Tuning an antibody against the HMA domain of mercuric reductase

The target is the HMA domain of mercuric reductase from Acidithiobacillus ferrooxidans: APTELAITGMTCDGCAAHVRKALEGVPGVREAQVSYPDATARVVLEGEVPMQRLIKAVVASGYGVH

The starting binder is an antibody Fv: VH: QVQLVQSGSELKKPGASVKVSCKASGYSLTGSFLNWVRQAPGQGLEWMGWIFGNPKYPTYAQGFTGRFVFSLDTSVSTAYLQISSLKAEDTAVYYCARDMEFDAEPDDDDDEEDVWGQGTTVTVSS VL: DIQMTQSPSTLSASVGDRVTITCRASQSIGKELAWYQQKPGKAPKLLIYKAYTLESGVPSRFSGSGSGTEFTLTISSLQPDDFATYYCQQFNNEPLTFGQGTKLEIK

Predicted structure:
């Protein structure tokens, strides 16, 4: 089931690429679609992935989550 | 050994400010998450939020989005909790705690053990 | 927010008793739950994480079980050192809420 995150701190498409890579590095994430204009990330999961793990990945890459 | 050592007890009047320090040794605050937890007298534990080694986006639980500020000074390996405009209801013990890793395959459990500061009692009374 | 409800709030027991404390989550948290022991004037001490994994150095009389919304902490034979307050905390999503605590008292 897709999961959506509201991302803060992105200022360009390059930022969105960094967030996408961070989220796709989390075990259990199949893919992530990150939109700079919408300030959102939509994450497709292969199994149970705690929301906290996705949030930590985003924060560790230098961005925030609402 | 990994340790978090907090500053000493504080007695304050309403309206004042306090800054609690939490000094880490044996590991780096850079690249890790640090939680802040409050416990009012006779009450349970309350998660206040956390800060990652990049303080640009600290996270606060809803009740802590105003007068509470988390910060880090990596040059002295110290995290801070600042509380402004103190109220009597801010009287509590404040803990810093290293965030636990939830990976399915912990690499070395000695490096990821639960670590809490000893707590800092802040008392606010007239 | 995910609410964590512990029961009972207070439990009286004797040395040697088998004790069970429960924690219920308002929505599924998978296995993202920890149990802590806290004695007066001391910081909480981690006992169990990931619902059933015993922290290093914790006596084997402590065990955890459950997943989803219902979790238990069991002490198989209560010792004098076990009289304390116990908290659960969920790690599934922020805020990382604690249960309200269960005080375990000597009968």
């Amino acid at each position: 089931a897709p999961t959506e995150l509201a991302i803060t701190g992105m200022t360009c498409d390059g930022c969105a690429a960094h967030v996408r890579k961070a989220l796709e590095g989390v075990p259990g994430v199949r893919e992530a679609q990150v939109s700079y204009p919408d300030a959102t990330a939509r994450v497709v999961l292969e199994g149970e992935v705690p929301m906290q793990r996705l949030i930590k990945a985003v924060v560790a890459s230098g961005y925030g989550v609402h | 050994q990994v340790q978090l050592v907090q500053s000493g007890s504080e007695l304050k009047k309403p309206g004042a400010s306090v800054k609690v320090s939490c000094k880490a040794s044996g590991y780096s605050l850079t690249g890790s998450f640090l939680n802040w937890v409050r416990q009012a007298p006779g009450q349970g534990l309350e998660w206040m939020g956390w800060i990652f080694g990049n303080p640009k986006y600290p996270t606060y639980a809803q009740g802590f989005t105003g007068r509470f500020v988390f910060s880090l000074d990596t040059s002295v390996s110290t995290a801070y909790l600042q509380i402004s405009s103190l109220k009597a209801e801010d009287t509590a013990v404040y803990y810093c705690a290293r965030d636990m890793e939830f990976d399915a395959e912990p690499d070395d459990d000695d490096d990821e053990e639960d670590v809490w500061g000893q707590g800092t009692t802040v008392t606010v009374s007239s | 927010d995910i609410q964590m409800t512990q029961s009972p709030s207070t439990l009286s027991a004797s040395v040697g008793d088998r004790v069970t404390i429960t924690c219920r989550a308002s929505q599924s948290i998978g296995k993202e739950l920890a149990w802590y022991q806290q004695k007066p004037g001391k910081a909480p001490k981690l006992l169990i994480y990931k619902a059933y994994t015993l922290e290093s150095g914790v006596p084997s009389r402590f065990s955890g079980s459950g997943s989803g919304t219902e979790f238990t902490l069991t002490i198989s034979s209560l010792q004098p050192d076990d009289f304390a307050t116990y908290y659960c905390q969920q790690f599934n999503n922020e805020p990382l809420t604690f249960g309200q605590g269960t005080k375990l008292e000597i009968k």

The site centres on a target helix carrying M51, Q52, R53, I55, K56, V59 and A60, with loops on either side. It mixes hydrophobic patches with a glutamine and two positive charges. Target residues have no prefix, while H: and L: mark the binder's heavy and light chains, each numbered sequentially rather than by an antibody scheme.

All structures here are computed, and each outcome comes from comparing predicted interfaces, with nothing measured. Each trial mutates the best design so far, called the parent.

Is any binding benefit expected from H:F52Y + L:E55H + L:N92W? Yes, a predicted benefit, and this variant becomes the parent. In CDR-L3, L:W92 keeps the asparagine's backbone hydrogen bonds to M51 and Q52 and adds packing against E48, V49 and P50. In CDR-H2, H:Y52 covers V59 and A60 as the phenylalanine does, while L:55 in CDR-L2 has no lasting target contact in either form. A broad ring resting on the target loop is the likeliest explanation, but no mutation is tested alone.

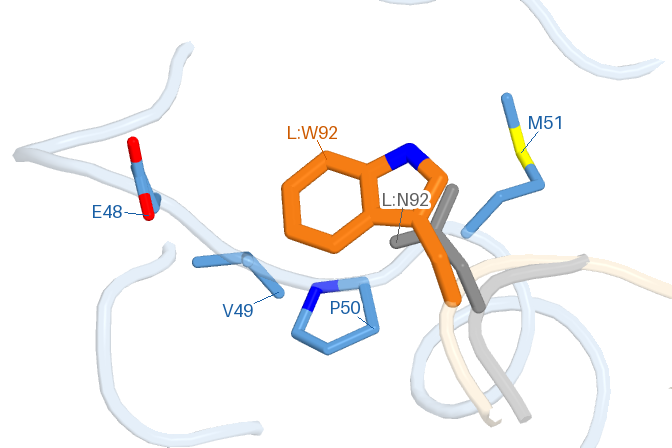
L:N92W beside target E48, V49, P50 and M51, with the old side chain gray, the new one orange and the target residues blue. Throughout, dashed lines are the polar contacts of just the one model drawn; the text follows the consensus of the predictions, so the two can differ.

True or false: the L:E94K variant and the parent are predicted to bind about equally? False; the variant is predicted to bind better and is carried forward. The CDR-L3 glutamate lies against I55 and makes a backbone hydrogen bond with Q52, whereas lysine keeps only the I55 contact. Its longer hydrocarbon stem may suit isoleucine, or the charge reversal may help, but the contacts alone do not explain the gain.

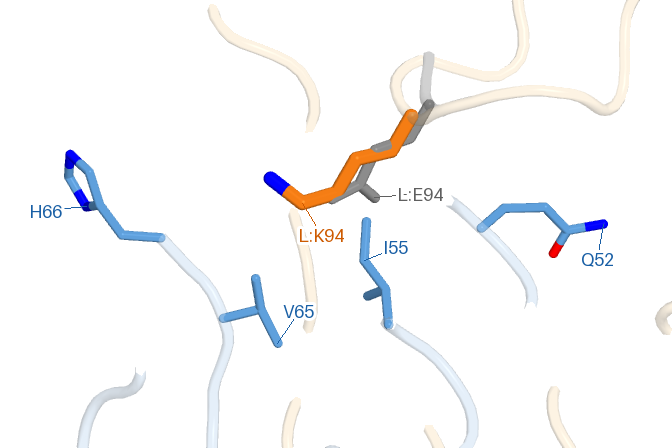
L:E94K with target Q52, I55, V65 and H66.

Is H:Y52N a gain, a loss or neutral for predicted binding? A loss, so the parent stays. The CDR-H2 tyrosine spans V59 and A60, but asparagine reaches only V59. Phenylalanine also covers both, which suggests that this hydrophobic patch is better served by an aromatic ring than by a short polar amide.

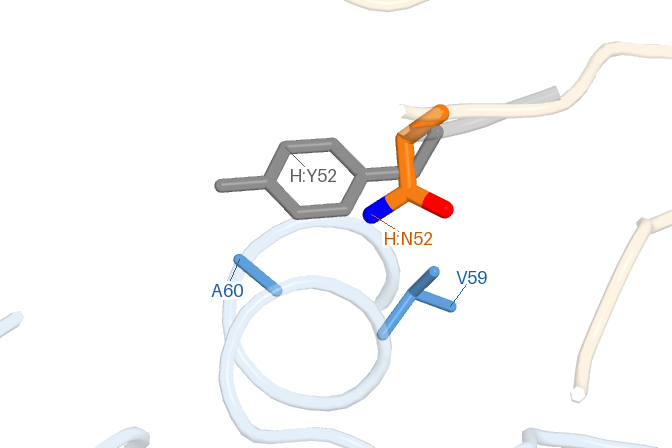
H:Y52N with target V59 and A60.

Does H:P55N bring any predicted binding benefit? No benefit and no harm, and it is not kept. The CDR-H2 proline only grazes G62, while asparagine forms a hydrogen bond to the backbone of V59. Such a bond may merely replace one made with water, leaving little net gain.

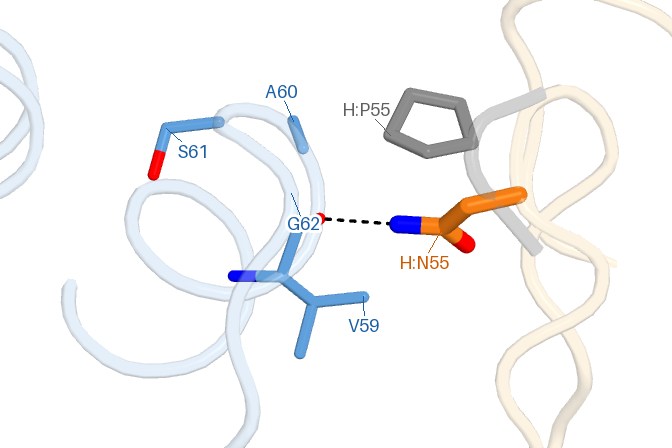
H:P55N with target V59, A60, S61 and G62.

Is it true that the L:G30N variant and the parent bind about equally in the prediction? True, about equally, and the glycine stays. This CDR-L1 position goes from brushing E48 to resting against it. A small polar side chain beside a glutamate probably buries too little hydrophobic surface to matter.

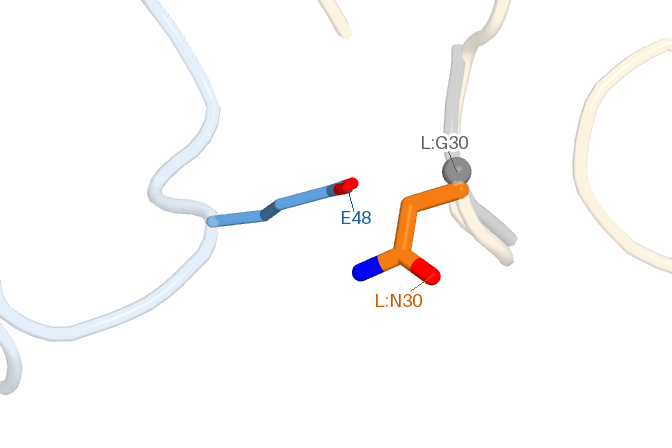
L:G30N beside target E48.

Would you call H:Y57D a gain, a loss or neutral for modelled binding? Neutral, and the parent is unchanged. The CDR-H2 tyrosine lies along G62, Y63 and G64, and aspartate holds no stable contact at all. The ring's packing on this target loop therefore seems to contribute little, unlike that of H:Y52 on the helix.

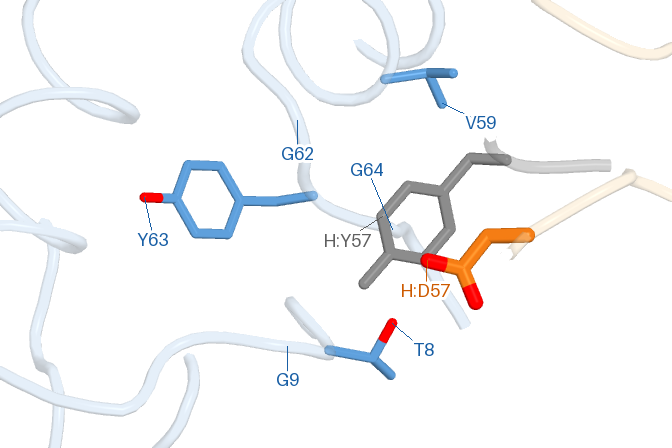
H:Y57D with target residues including V59, G62, Y63 and G64.

Is binding expected to benefit from L:F91W? Yes, a benefit is predicted, and this variant is the new parent. The CDR-L3 residue makes a backbone hydrogen bond with Q52 both before and after. The new contacts appear in CDR-H3, where H:E101 settles against Q52, and H:F102 against K56 and A60. The larger ring may act indirectly, helping to position the neighbouring heavy-chain loop on the helix.

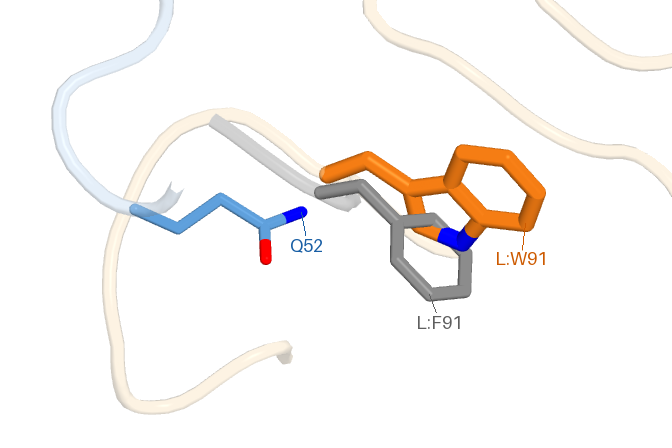
L:F91W beside target Q52.

True or false: H:E101P + L:W91D + L:K94E leaves predicted binding about the same? False; it is predicted to be far worse, and the variant is dropped. In the parent, H:E101 touches Q52 and forms a salt bridge with R53, L:W91 hydrogen-bonds with Q52, and L:K94 leans on I55. The variant cannot be placed reliably on the target, so its contacts are unknown. Removing a salt bridge, replacing a large ring and reversing a charge could each hurt, and this trial cannot separate them.

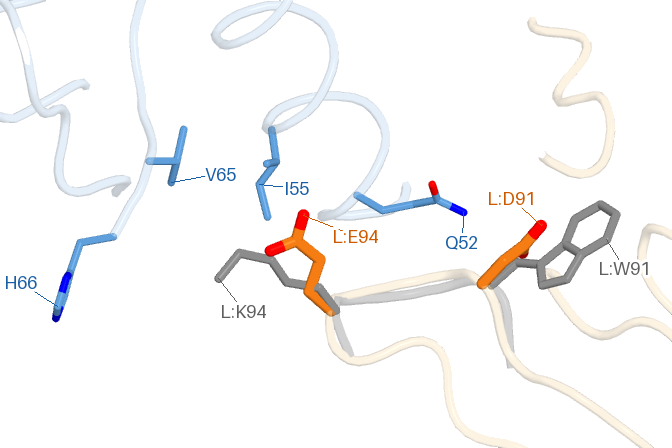
L:W91D and L:K94E, with the variant laid onto the earlier design's pose, near target Q52, I55, V65 and H66.

Does L:N93S count as a gain, a loss or neutral for computed binding? A large loss, so the asparagine stays. L:N93 in CDR-L3 sits against M51, while the shorter serine only skims M51 and Q52. Losing cover over the methionine is a plausible cause, though so modest a change in contacts does not fully explain so large a drop.

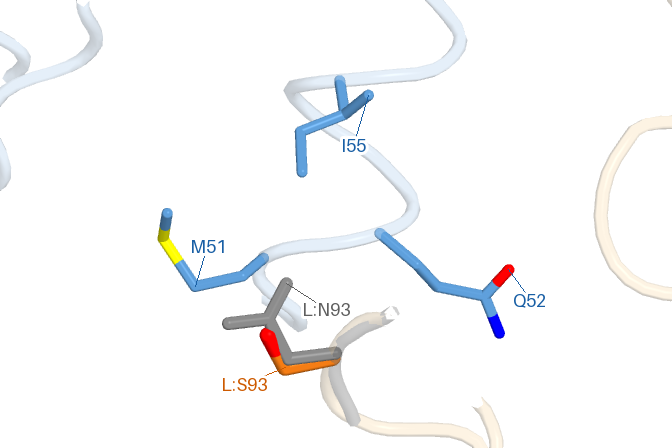
L:N93S with target M51, Q52 and I55.

Is there any predicted binding benefit from L:W91D alone? None. It is a major liability and is discarded. Aspartate still hydrogen-bonds with Q52, but H:E101 loses both its Q52 packing and its R53 salt bridge, and H:F102 leaves K56. New contacts do not compensate: H:W50 meets Q52, H:F102 makes a backbone hydrogen bond with R53, and L:K94 bonds to the backbone of H66. With tryptophan ahead of both phenylalanine and aspartate, aromatic bulk here appears to support CDR-H3.

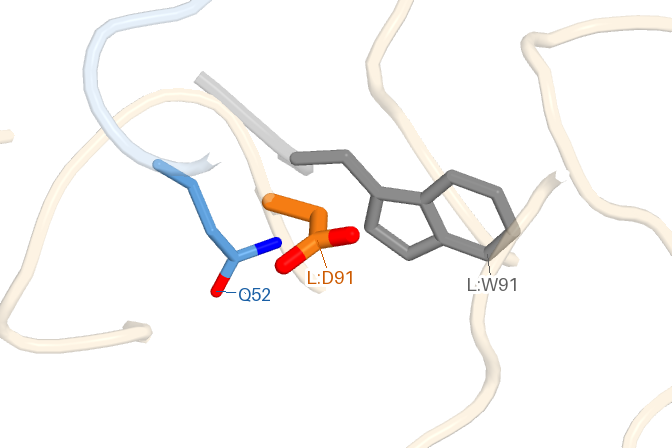
L:W91D beside target Q52.

Is it true that H:P55N, now tried on the parent carrying L:W91, leaves modelled binding about equal? True, and the proline stays. Asparagine again exchanges a faint touch on G62 for a hydrogen bond to the V59 backbone. Elsewhere H:W50 picks up Q52 and H:F102 lets go of A60. The extra bond brings no evident advantage in either parent.

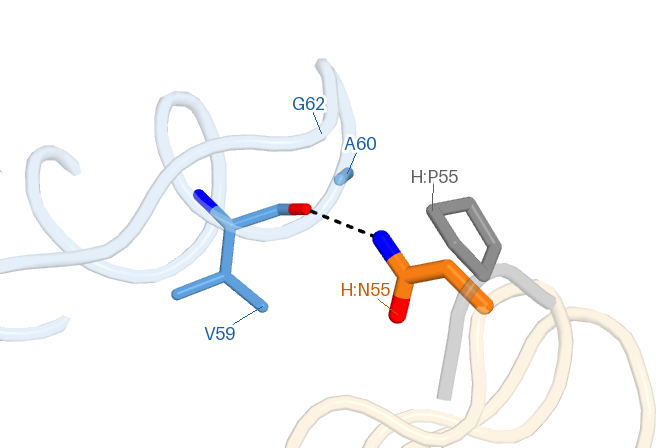
H:P55N with target V59, A60 and G62.

Gain, loss or neutral: what is predicted for binding with H:L34M + H:P55N + H:D108P? Neutral, and none of these mutations is kept. H:34 in CDR-H1 and H:108 in CDR-H3 have no persistent target contact before or after, and H:N55 makes its familiar bond to V59 in place of the proline's brush with G62. Target Q52 gains packing from H:W50 and loses it from H:E101, which may be an even exchange.

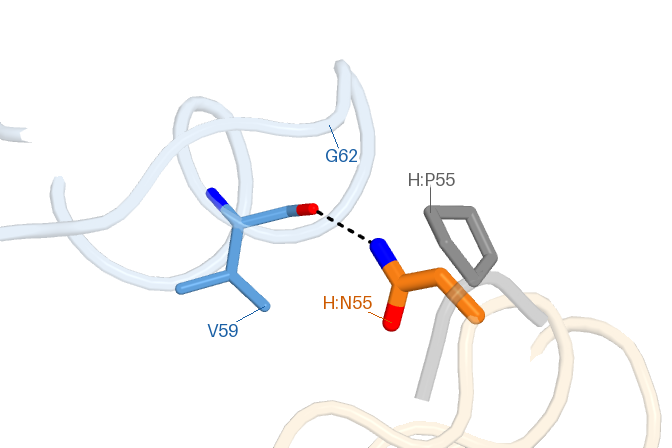
H:P55N with target V59 and G62.

Does H:L29F offer any benefit in computed binding? Neither benefit nor harm, so the parent stands. Neither leucine nor phenylalanine engages the target steadily from this CDR-H1 position. H:W50 again takes the place of H:E101 in packing against Q52, apparently at little cost.

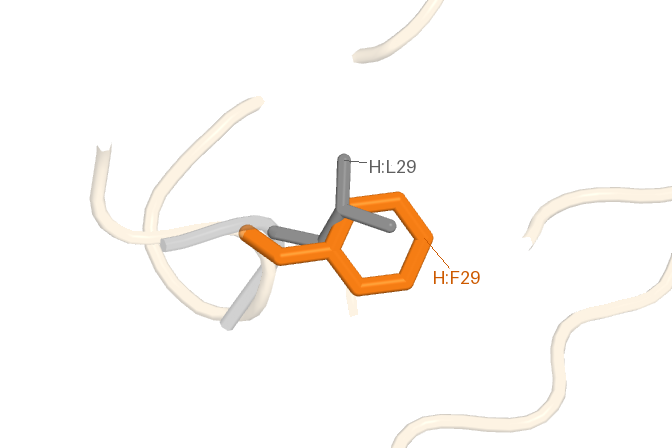
H:L29F, with no target residue near enough to be drawn.

True or false: the L:K94E variant is expected to bind about as well as the parent? False; its predicted binding is far worse, and lysine is retained. Glutamate rests on Q52 instead of I55, and Q52 loses its packing with H:E101 and its backbone hydrogen bond with L:W91. The like charges of L:K50 and R53 move apart, but that does not rescue the variant. Lysine wins in both directions of this swap, and in this parent glutamate may unsettle the arrangement around Q52.

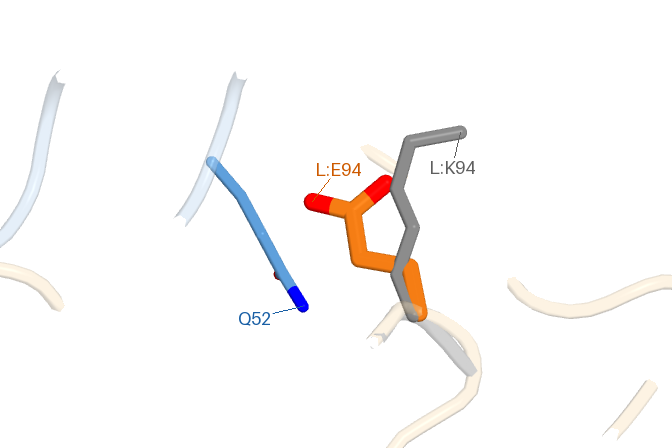
L:K94E beside target Q52, with the old binder laid onto the new pose.

Is H:D108P alone a gain, a loss or neutral for predicted binding? Neutral, and it is not adopted. Neither residue holds a contact with the target, and the only addition is H:W50 against Q52. This part of CDR-H3 seems to tolerate both a lost charge and a stiffer backbone.

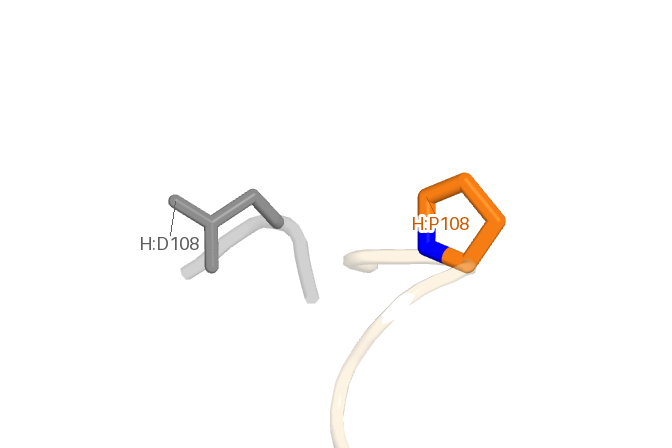
H:D108P, with the old binder laid onto the new pose and no target residue near enough to be drawn.

Is any binding benefit predicted for H:D99S + H:E101R + L:L96G? None. The combination is a severe liability, and the parent stays. The CDR-H3 salt bridges from H:D99 to K56 and from H:E101 to R53 disappear, as does the packing of H:E101 and L:L96 on Q52, and none of the replacements keeps a steady contact. H:F102 also leaves K56 and A60, and L:W91 trades its Q52 hydrogen bond for packing. New contacts from H:W50 to I55 and from H:D103 to R53 do not make up the difference. Removing acids and adding arginine opposite a positive patch is probably costly, but the glycine in CDR-L3 may share the blame.

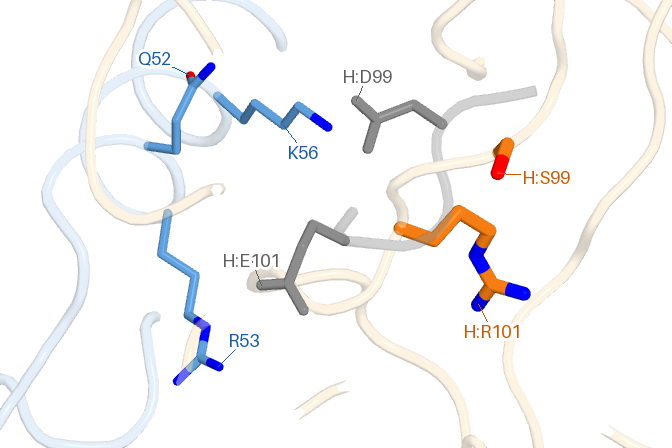
H:E101R and H:D99S with target Q52, R53 and K56.

The best design overall carries H:F52Y + L:E55H + L:F91W + L:N92W + L:E94K. It is predicted to bind far better than the start, with moderate confidence in the modelled interface.

Its sequence is: VH: QVQLVQSGSELKKPGASVKVSCKASGYSLTGSFLNWVRQAPGQGLEWMGWIYGNPKYPTYAQGFTGRFVFSLDTSVSTAYLQISSLKAEDTAVYYCARDMEFDAEPDDDDDEEDVWGQGTTVTVSS VL: DIQMTQSPSTLSASVGDRVTITCRASQSIGKELAWYQQKPGKAPKLLIYKAYTLHSGVPSRFSGSGSGTEFTLTISSLQPDDFATYYCQQWWNKPLTFGQGTKLEIK

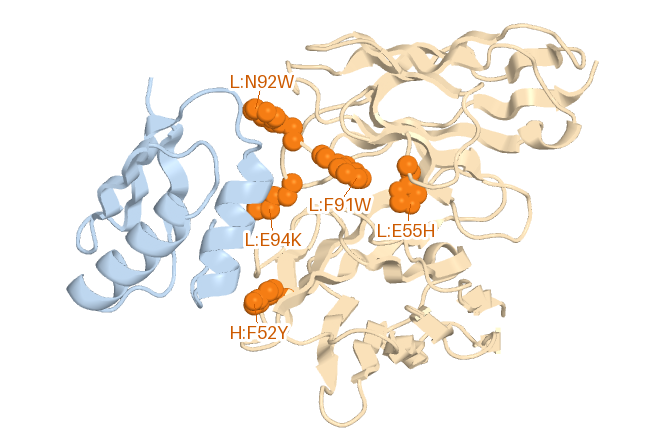
The whole final complex, with the target pale blue, the binder pale orange and the side chains that differ from the start as orange spheres.

Against this target, the predictions favor a CDR-L3 fitted closely around the stretch from E48 to I55. Single mutations support tryptophan at L:91 near Q52, asparagine at L:93 against M51, and lysine at L:94 against I55. Tryptophan at L:92 covers E48 to P50 and leucine at L:96 meets Q52, though both are tested only in combinations.

In the heavy chain, they favor an aromatic ring at H:52 over V59 and A60 and, less directly, acids at H:99 and H:101 facing K56 and R53. The rings of H:F33, H:W50 and H:F102 also gather around K56, but are never varied. Changes tried at H:29, H:34, H:55, H:57, H:108 and L:30 make little difference. The predictions argue against acids at L:91 or L:94, shorter side chains at L:93 or H:52, and stripping away the partners of Q52, R53 and K56 together.